Nanobody design review: a cyanobacterial TY-Chap central domain-containing protein

Target, the TY-Chap protein from Cyanobacteriota, possibly one domain of it: MNPPPLPNLHDRVAEILRRSGVPYLEQDGAFFVDRGTTRVTVLLCTWNQYSVVRIYAPVASHFVRVDETLTRFLACENNRVLFGKFSLDMEARCIWFEHALLGDFLDADELLVALESVAAIADEYDEPIAAMSGGERFSD

Starting nanobody, numbered sequentially like the target: QVQLVESGGGLVQPGGRLRLSCAASGFTLGFFSMQWYRQSPGTERELVAAINIRSGRTDYGDSVKGRFTISRDNAKTTVYLEMNSLKPEDTATYYCSAWADKTRYWGRGTQVTVSS

Predicted starting complex, target first:
Amino acid sequence: MNPPPLPNLHDRVAEILRRSGVPYLEQDGAFFVDRGTTRVTVLLCTWNQYSVVRIYAPVASHFVRVDETLTRFLACENNRVLFGKFSLDMEARCIWFEHALLGDFLDADELLVALESVAAIADEYDEPIAAMSGGERFSD
Amino acid sequence: QVQLVESGGGLVQPGGRLRLSCAASGFTLGFFSMQWYRQSPGTERELVAAINIRSGRTDYGDSVKGRFTISRDNAKTTVYLEMNSLKPEDTATYYCSAWADKTRYWGRGTQVTVSS
Repeated sequence: MNPPPLPNLHDRVAEILRRSGVPYLEQDGAFFVDRGTTRVTVLLCTWNQYSVVRIYAPVASHFVRVDETLTRFLACENNRVLFGKFSLDMEARCIWFEHALLGDFLDADELLVALESVAAIADEYDEPIAAMSGGERFSD
Repeated sequence: QVQLVESGGGLVQPGGRLRLSCAASGFTLGFFSMQWYRQSPGTERELVAAINIRSGRTDYGDSVKGRFTISRDNAKTTVYLEMNSLKPEDTATYYCSAWADKTRYWGRGTQVTVSS
């Protein structure tokens, strides 16, 4: 197994999750947290000189319909959410909910609040967004 | 890191059949989807078929619906493209592609030529 990228940040994230009692799976330096019908990925990477924690979940994949009703819904809900955003990935044909944090200054509450927001919103919205888009939820 | 290796391309007569394979290594526990694309000289790559590796749900480009079938093996490490009723218009380089979470990976491609 290759070592995880950003080993100091990896250890910090793992410690936060473990101490908070959040169950997680781990693969190749990334963490996965299940919530209802979705699975949230916590990915560690770099952007310029910064370490970054990306938190994201697939809301609907393999969608077959992207119309004004769906795009307006996503845009309007993005105006309402505090942490994170819905994104429409036409190449992967996936609607994600995602948030990013600086890893260099990561506090436990920053990670846990962002993780809860992504997990809760992705799980709450995956059924209606999958229905609107003709897509499927992660666990379908 | 996902790696994709295509095989099964070749020369076939119109109306013939071919089966392409794409062997994937390096799965993710997250979102994982595999696709076949094709490209003829002077054109952009076009989606041929897609499969959600976990669910098995499939989708097809309009020009191949009813003639091509995408499937996966039981181990979910290999994706197949069964191509039936082949036409000269299907001549192209066929590429395997995968999305592992938010990252796209491509294979090197395999040539399919449909000609008398």

None of these binders has been made or assayed, so every structure and binding effect here is a prediction.

Mutant 1. The starting nanobody is the template, and the swap is W99F. Its Trp99, in CDR3, rests against the target's Glu91 and Ala92 and hydrogen-bonds to the Glu91 backbone. Predicted binding moves in neither direction, and the template stays. Phenylalanine cannot make the hydrogen bond but covers the same two residues, suggesting that the aromatic surface matters more than the bond.

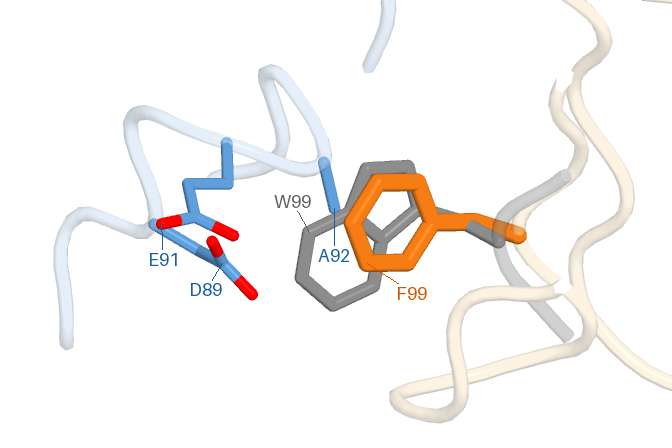
W99F beside the target's Asp89, Glu91 and Ala92, with the old side chain gray, the new one orange and target residues blue. In every panel, a dashed line is a polar contact in that particular model; the description keeps to bonds found in a majority of the models.

Mutant 2. K102R changes CDR3's Lys102, which lies against the target's Tyr56 and Trp96 and forms a salt bridge with Glu98, close to the like-charged target Arg54. My read is that there is probably no real difference in predicted affinity, so lysine stays. Arginine reproduces all these contacts, as suits another long side chain with a positive tip.

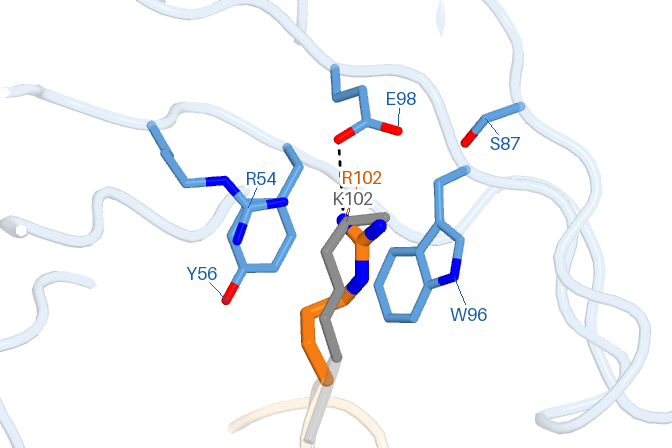
K102R with the target's Arg54, Tyr56, Trp96 and Glu98.

Mutant 3. R54G removes the side chain of the binder's own Arg54, in CDR2, which leans on the target's Phe138 and sits near the positive Arg39. The modelled interaction suffers badly, and the swap is dropped. The mutant cannot be placed reliably on the target. Losing the Phe138 contact, and perhaps loosening the loop, may cost more than relief from charge repulsion returns.

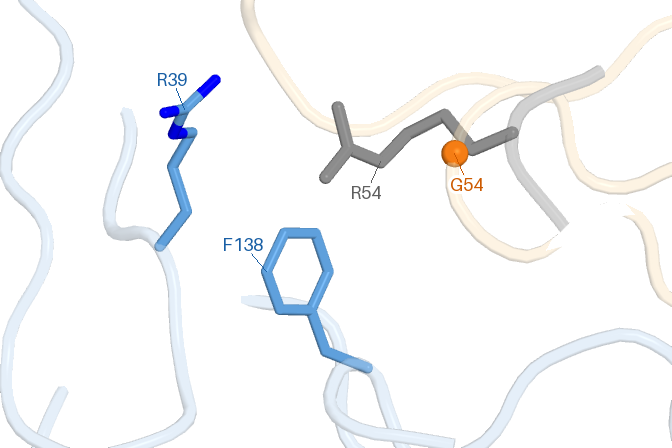
R54G with the target's Arg39 and Phe138.

Mutant 4. Consider W99D, which puts a small acid where the binder's tryptophan covers the target's Glu91 and Ala92. Relative to the template, predicted affinity is sharply lowered, and Trp99 stays. No dependable binding mode emerges. Unlike phenylalanine, aspartate gives up the aromatic surface and brings negative charge toward Glu91, and either could be responsible.

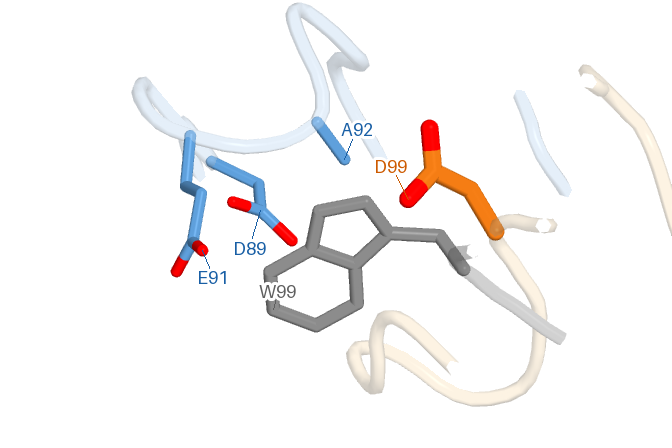
W99D with the target's Asp89, Glu91 and Ala92.

Mutant 5. N52K replaces CDR2's Asn52, which nestles against the target's His62 and Glu136, hydrogen-bonding to the former through backbone and also to the latter. Predicted binding heads steeply downward, so the template is unchanged. Lysine still touches both residues, forms a salt bridge with Glu136 and hydrogen-bonds to the target's Ser61 and Arg137 backbone. However, the His62 hydrogen bonds from this position and from the binder's Ser33 disappear. A longer side chain may disturb a close polar fit that the new salt bridge cannot replace.

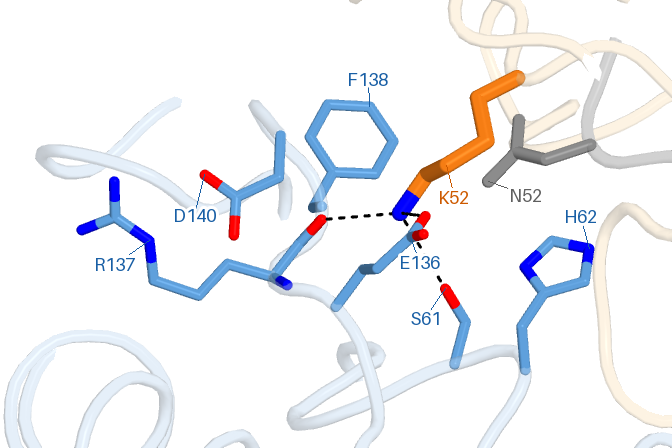
N52K with the target's Ser61, His62, Glu136 and Arg137.

Mutant 6. N52Y sets an aromatic ring in place of the same binder asparagine, beside the target's His62 and Glu136. I read this as probably a large loss in predicted affinity, and Asn52 is retained. The modelled complex is too uncertain to supply contacts, but tyrosine plausibly fits poorly where a compact amide sat.

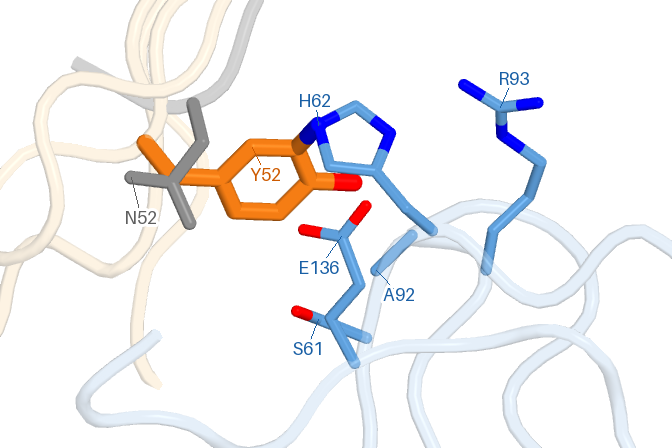
N52Y with the target's Ser61, His62, Arg93 and Glu136.

Mutant 7. R57P alters CDR2's Arg57, which lies along the target's Gly135 and Glu136 and hydrogen-bonds to the backbone of Gly134 and Gly135. The computed interaction weakens greatly, and the swap is set aside. No trustworthy placement results. Proline can neither reach that target loop nor donate hydrogen bonds, and it may also distort CDR2.

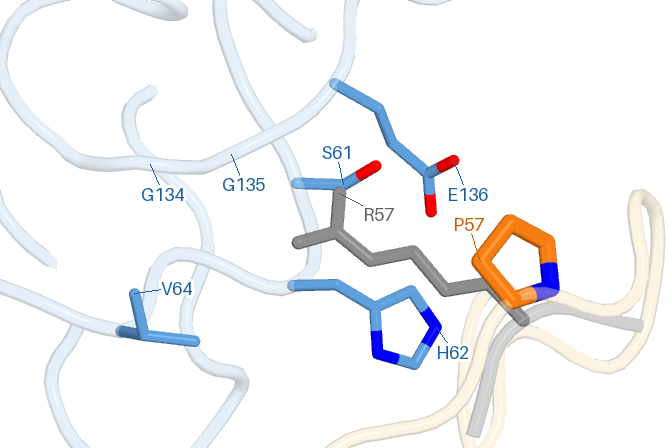
R57P with the target's His62, Gly134, Gly135 and Glu136.

Mutant 8. Take K102V, which puts a short, branched hydrophobe in place of the binder lysine that contacts the target's Tyr56, Trp96 and Glu98. Predicted affinity falls far below the template's, so Lys102 stays. Valine keeps only the Tyr56 contact. Since arginine is tolerated, the likely requirement is enough length to cross Trp96 and a positive charge for Glu98.

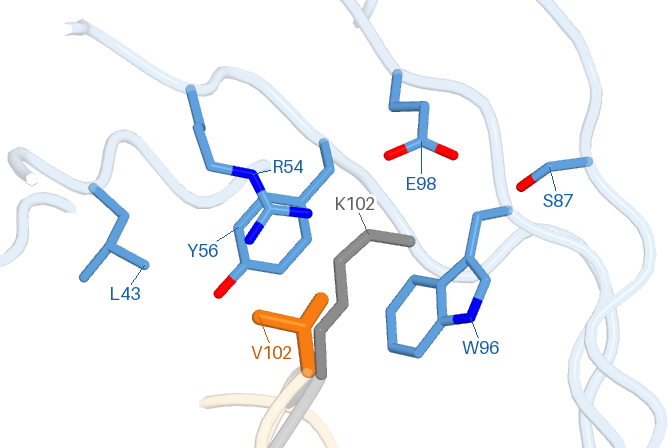
K102V with the target's Arg54, Tyr56, Trp96 and Glu98.

Mutant 9. S55R enlarges CDR2's Ser55, whose hydroxyl hydrogen-bonds to the target's Glu136. The predicted direction for binding is strongly downward, and the template stands. The mutant finds no convincing position on the target. Although its charge complements glutamate, arginine may be too long for a site where a short hydroxyl already reaches its partner.

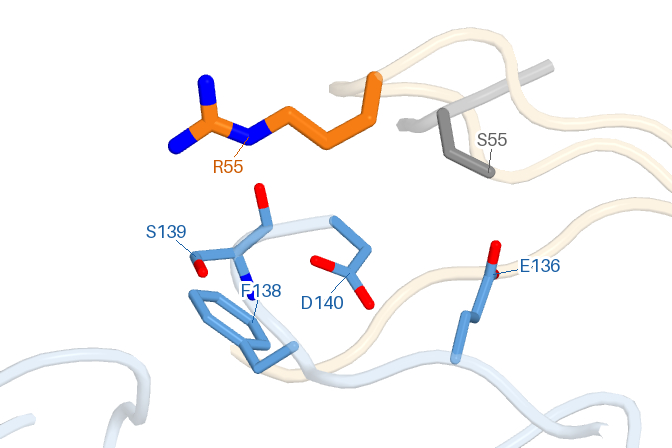
S55R with the target's Glu136, Phe138, Ser139 and Asp140.

Mutant 10. D101G strips the side chain from CDR3's Asp101, which rests on the target's Tyr56 without a salt bridge. My read is a probable gain in predicted affinity, and this mutant becomes the template. Glycine only grazes the target's Tyr56 and Trp96, but CDR1 rearranges. The binder's Phe32 takes over contact with target Ser61 and Trp96 from Phe31 and also meets His62, while the binder's Asn52 stops packing against Glu136. Removing an unpaired charge from an aromatic surface may help, as may letting the loops settle differently.

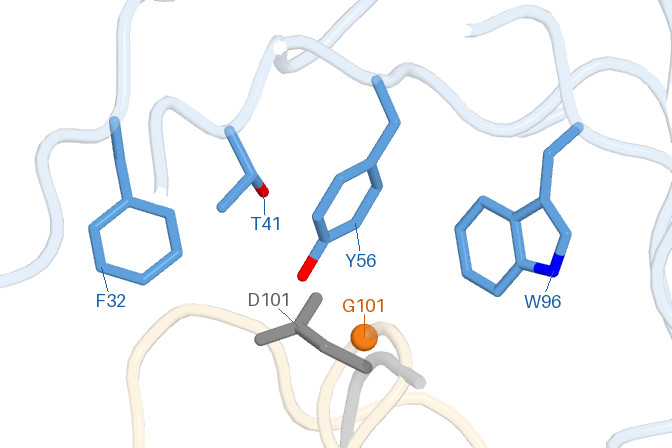
D101G with the target's Phe32, Thr41, Tyr56 and Trp96.

Mutant 11. K102F is made on the Gly101 template, where the binder's Lys102 keeps its contacts with target Tyr56, Trp96 and Glu98 and also has a backbone hydrogen bond to Tyr56. The modelled interaction suffers heavily, and the swap is dropped. No reliable complex is obtained. A ring might seem to suit the aromatic neighbours, but like valine it leaves Glu98 without a charged partner, a likely cause.

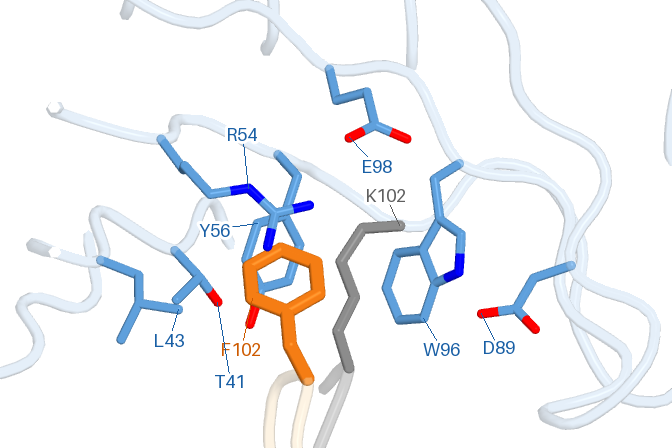
K102F laid onto the template's pose, with the target's Arg54, Tyr56, Trp96 and Glu98.

Mutant 12. Consider N52W, at the binder asparagine that now hydrogen-bonds to the target's His62 and Glu136 and rests on His62. Predicted affinity is lowered relative to the template, which stays. Tryptophan lies against target His62 and Arg93 but makes neither hydrogen bond. The binder's Arg57 picks up His62 contacts, its Phe32 loses them, and CDR1's backbone hydrogen bonds shift. All three replacements point to a preference for a compact polar residue. The contacts do not explain why the bulkiest costs least, though the template differs.

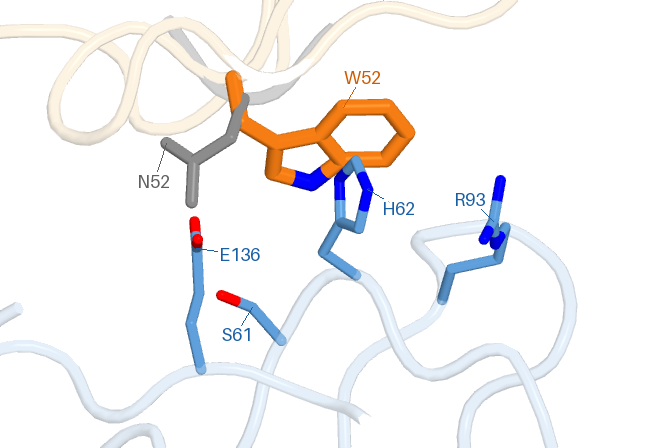
N52W with the target's Ser61, His62, Arg93 and Glu136.

Mutant 13. S55T adds a methyl group to the binder serine that hydrogen-bonds to the target's Glu136. Predicted binding moves upward, and the new template carries both D101G and S55T. Threonine keeps the hydrogen bond and also presses against Glu136. Elsewhere, the binder's Phe32 gains contact with target Phe138, and its Ser33 no longer packs against His62. Unlike arginine, threonine probably adds surface while holding a hydroxyl at the same reach.

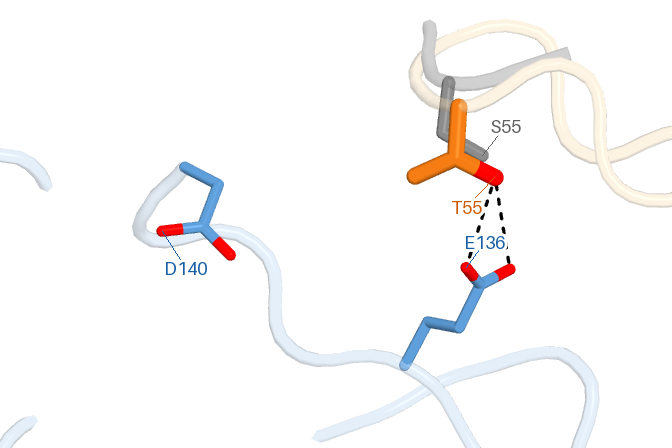
S55T with the target's Glu136 and Asp140.

Mutant 14. K102W puts the largest aromatic side chain where the binder's lysine crosses the target's Tyr56 and Trp96 to pair with Glu98. I read a probable steep loss in predicted affinity, and lysine is kept. The model offers no credible binding arrangement. With valine and phenylalanine, this suggests that hydrophobic surface of any size is a poor substitute for the salt bridge.

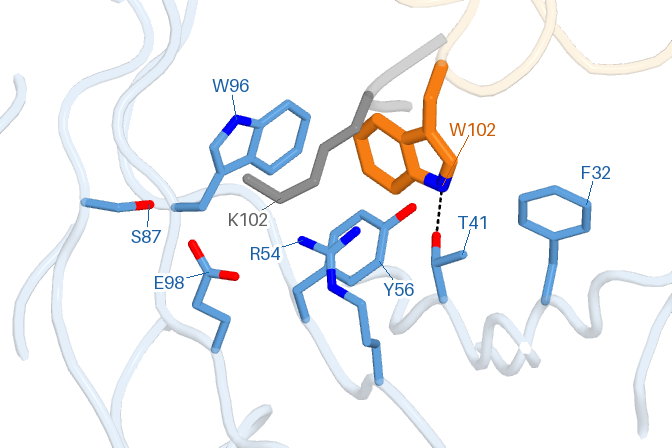
K102W with the target's Arg54, Tyr56, Trp96 and Glu98.

Mutant 15. W99D is repeated on the current template, where the binder's Trp99 covers the target's Glu91 and Ala92 without its original hydrogen bond. The predicted interaction suffers severely, and Trp99 remains. The mutant again cannot be placed with confidence. The hydrogen bond is already absent, so lost packing or repulsion from Glu91 is the likelier cause.

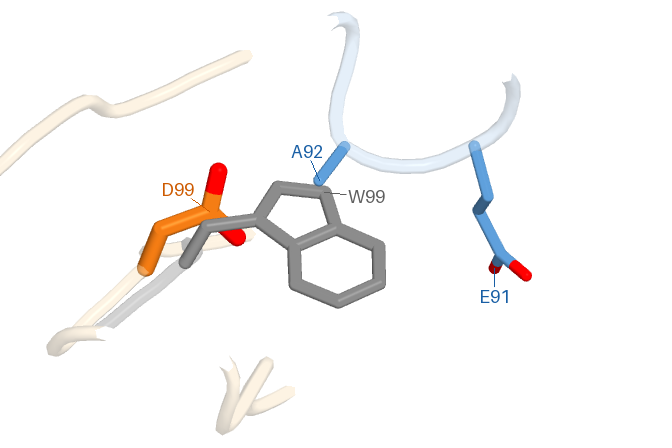
W99D with the target's Glu91 and Ala92.

The best design carries S55T and D101G. Its interface is confidently modelled, and its predicted binding is far better than the starting nanobody's.

Final sequence: QVQLVESGGGLVQPGGRLRLSCAASGFTLGFFSMQWYRQSPGTERELVAAINIRTGRTDYGDSVKGRFTISRDNAKTTVYLEMNSLKPEDTATYYCSAWAGKTRYWGRGTQVTVSS

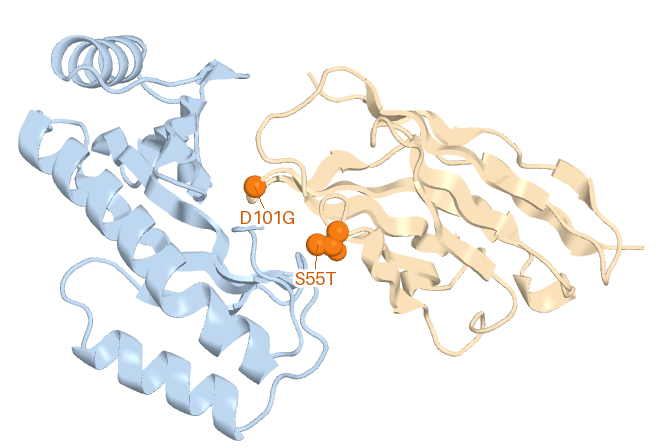
The whole final complex, with the target pale blue, the binder pale orange and the side chains changed from the start as orange spheres.

In CDR3, the predictions favor a long, positive side chain at 102, lysine or arginine, to cross the target's Tyr56 and Trp96 and reach Glu98. They favor an aromatic at 99 over target Glu91 and Ala92, and glycine over aspartate at 101.

In CDR2, they favor compact hydrogen-bonding residues: Asn52 for the target's His62 and Glu136, and Thr55 for Glu136. The binder's Arg54, against target Phe138, and Arg57, along the loop from Gly134 to Glu136, appear worth keeping, though each faced only one drastic swap.

Other modelled contacts were never varied. The binder's Leu29 meets target Leu25, Gln27 and Phe32, while the binder's own Phe32 meets Ser61, Cys94, Trp96 and Phe138. Its Asp59 and Arg104 form salt bridges with target Arg93 and Glu91, respectively.

On the binder, the predictions argue against hydrophobes at 102, aspartate at 99, long or bulky residues at 52, arginine at 55, glycine at 54 and proline at 57.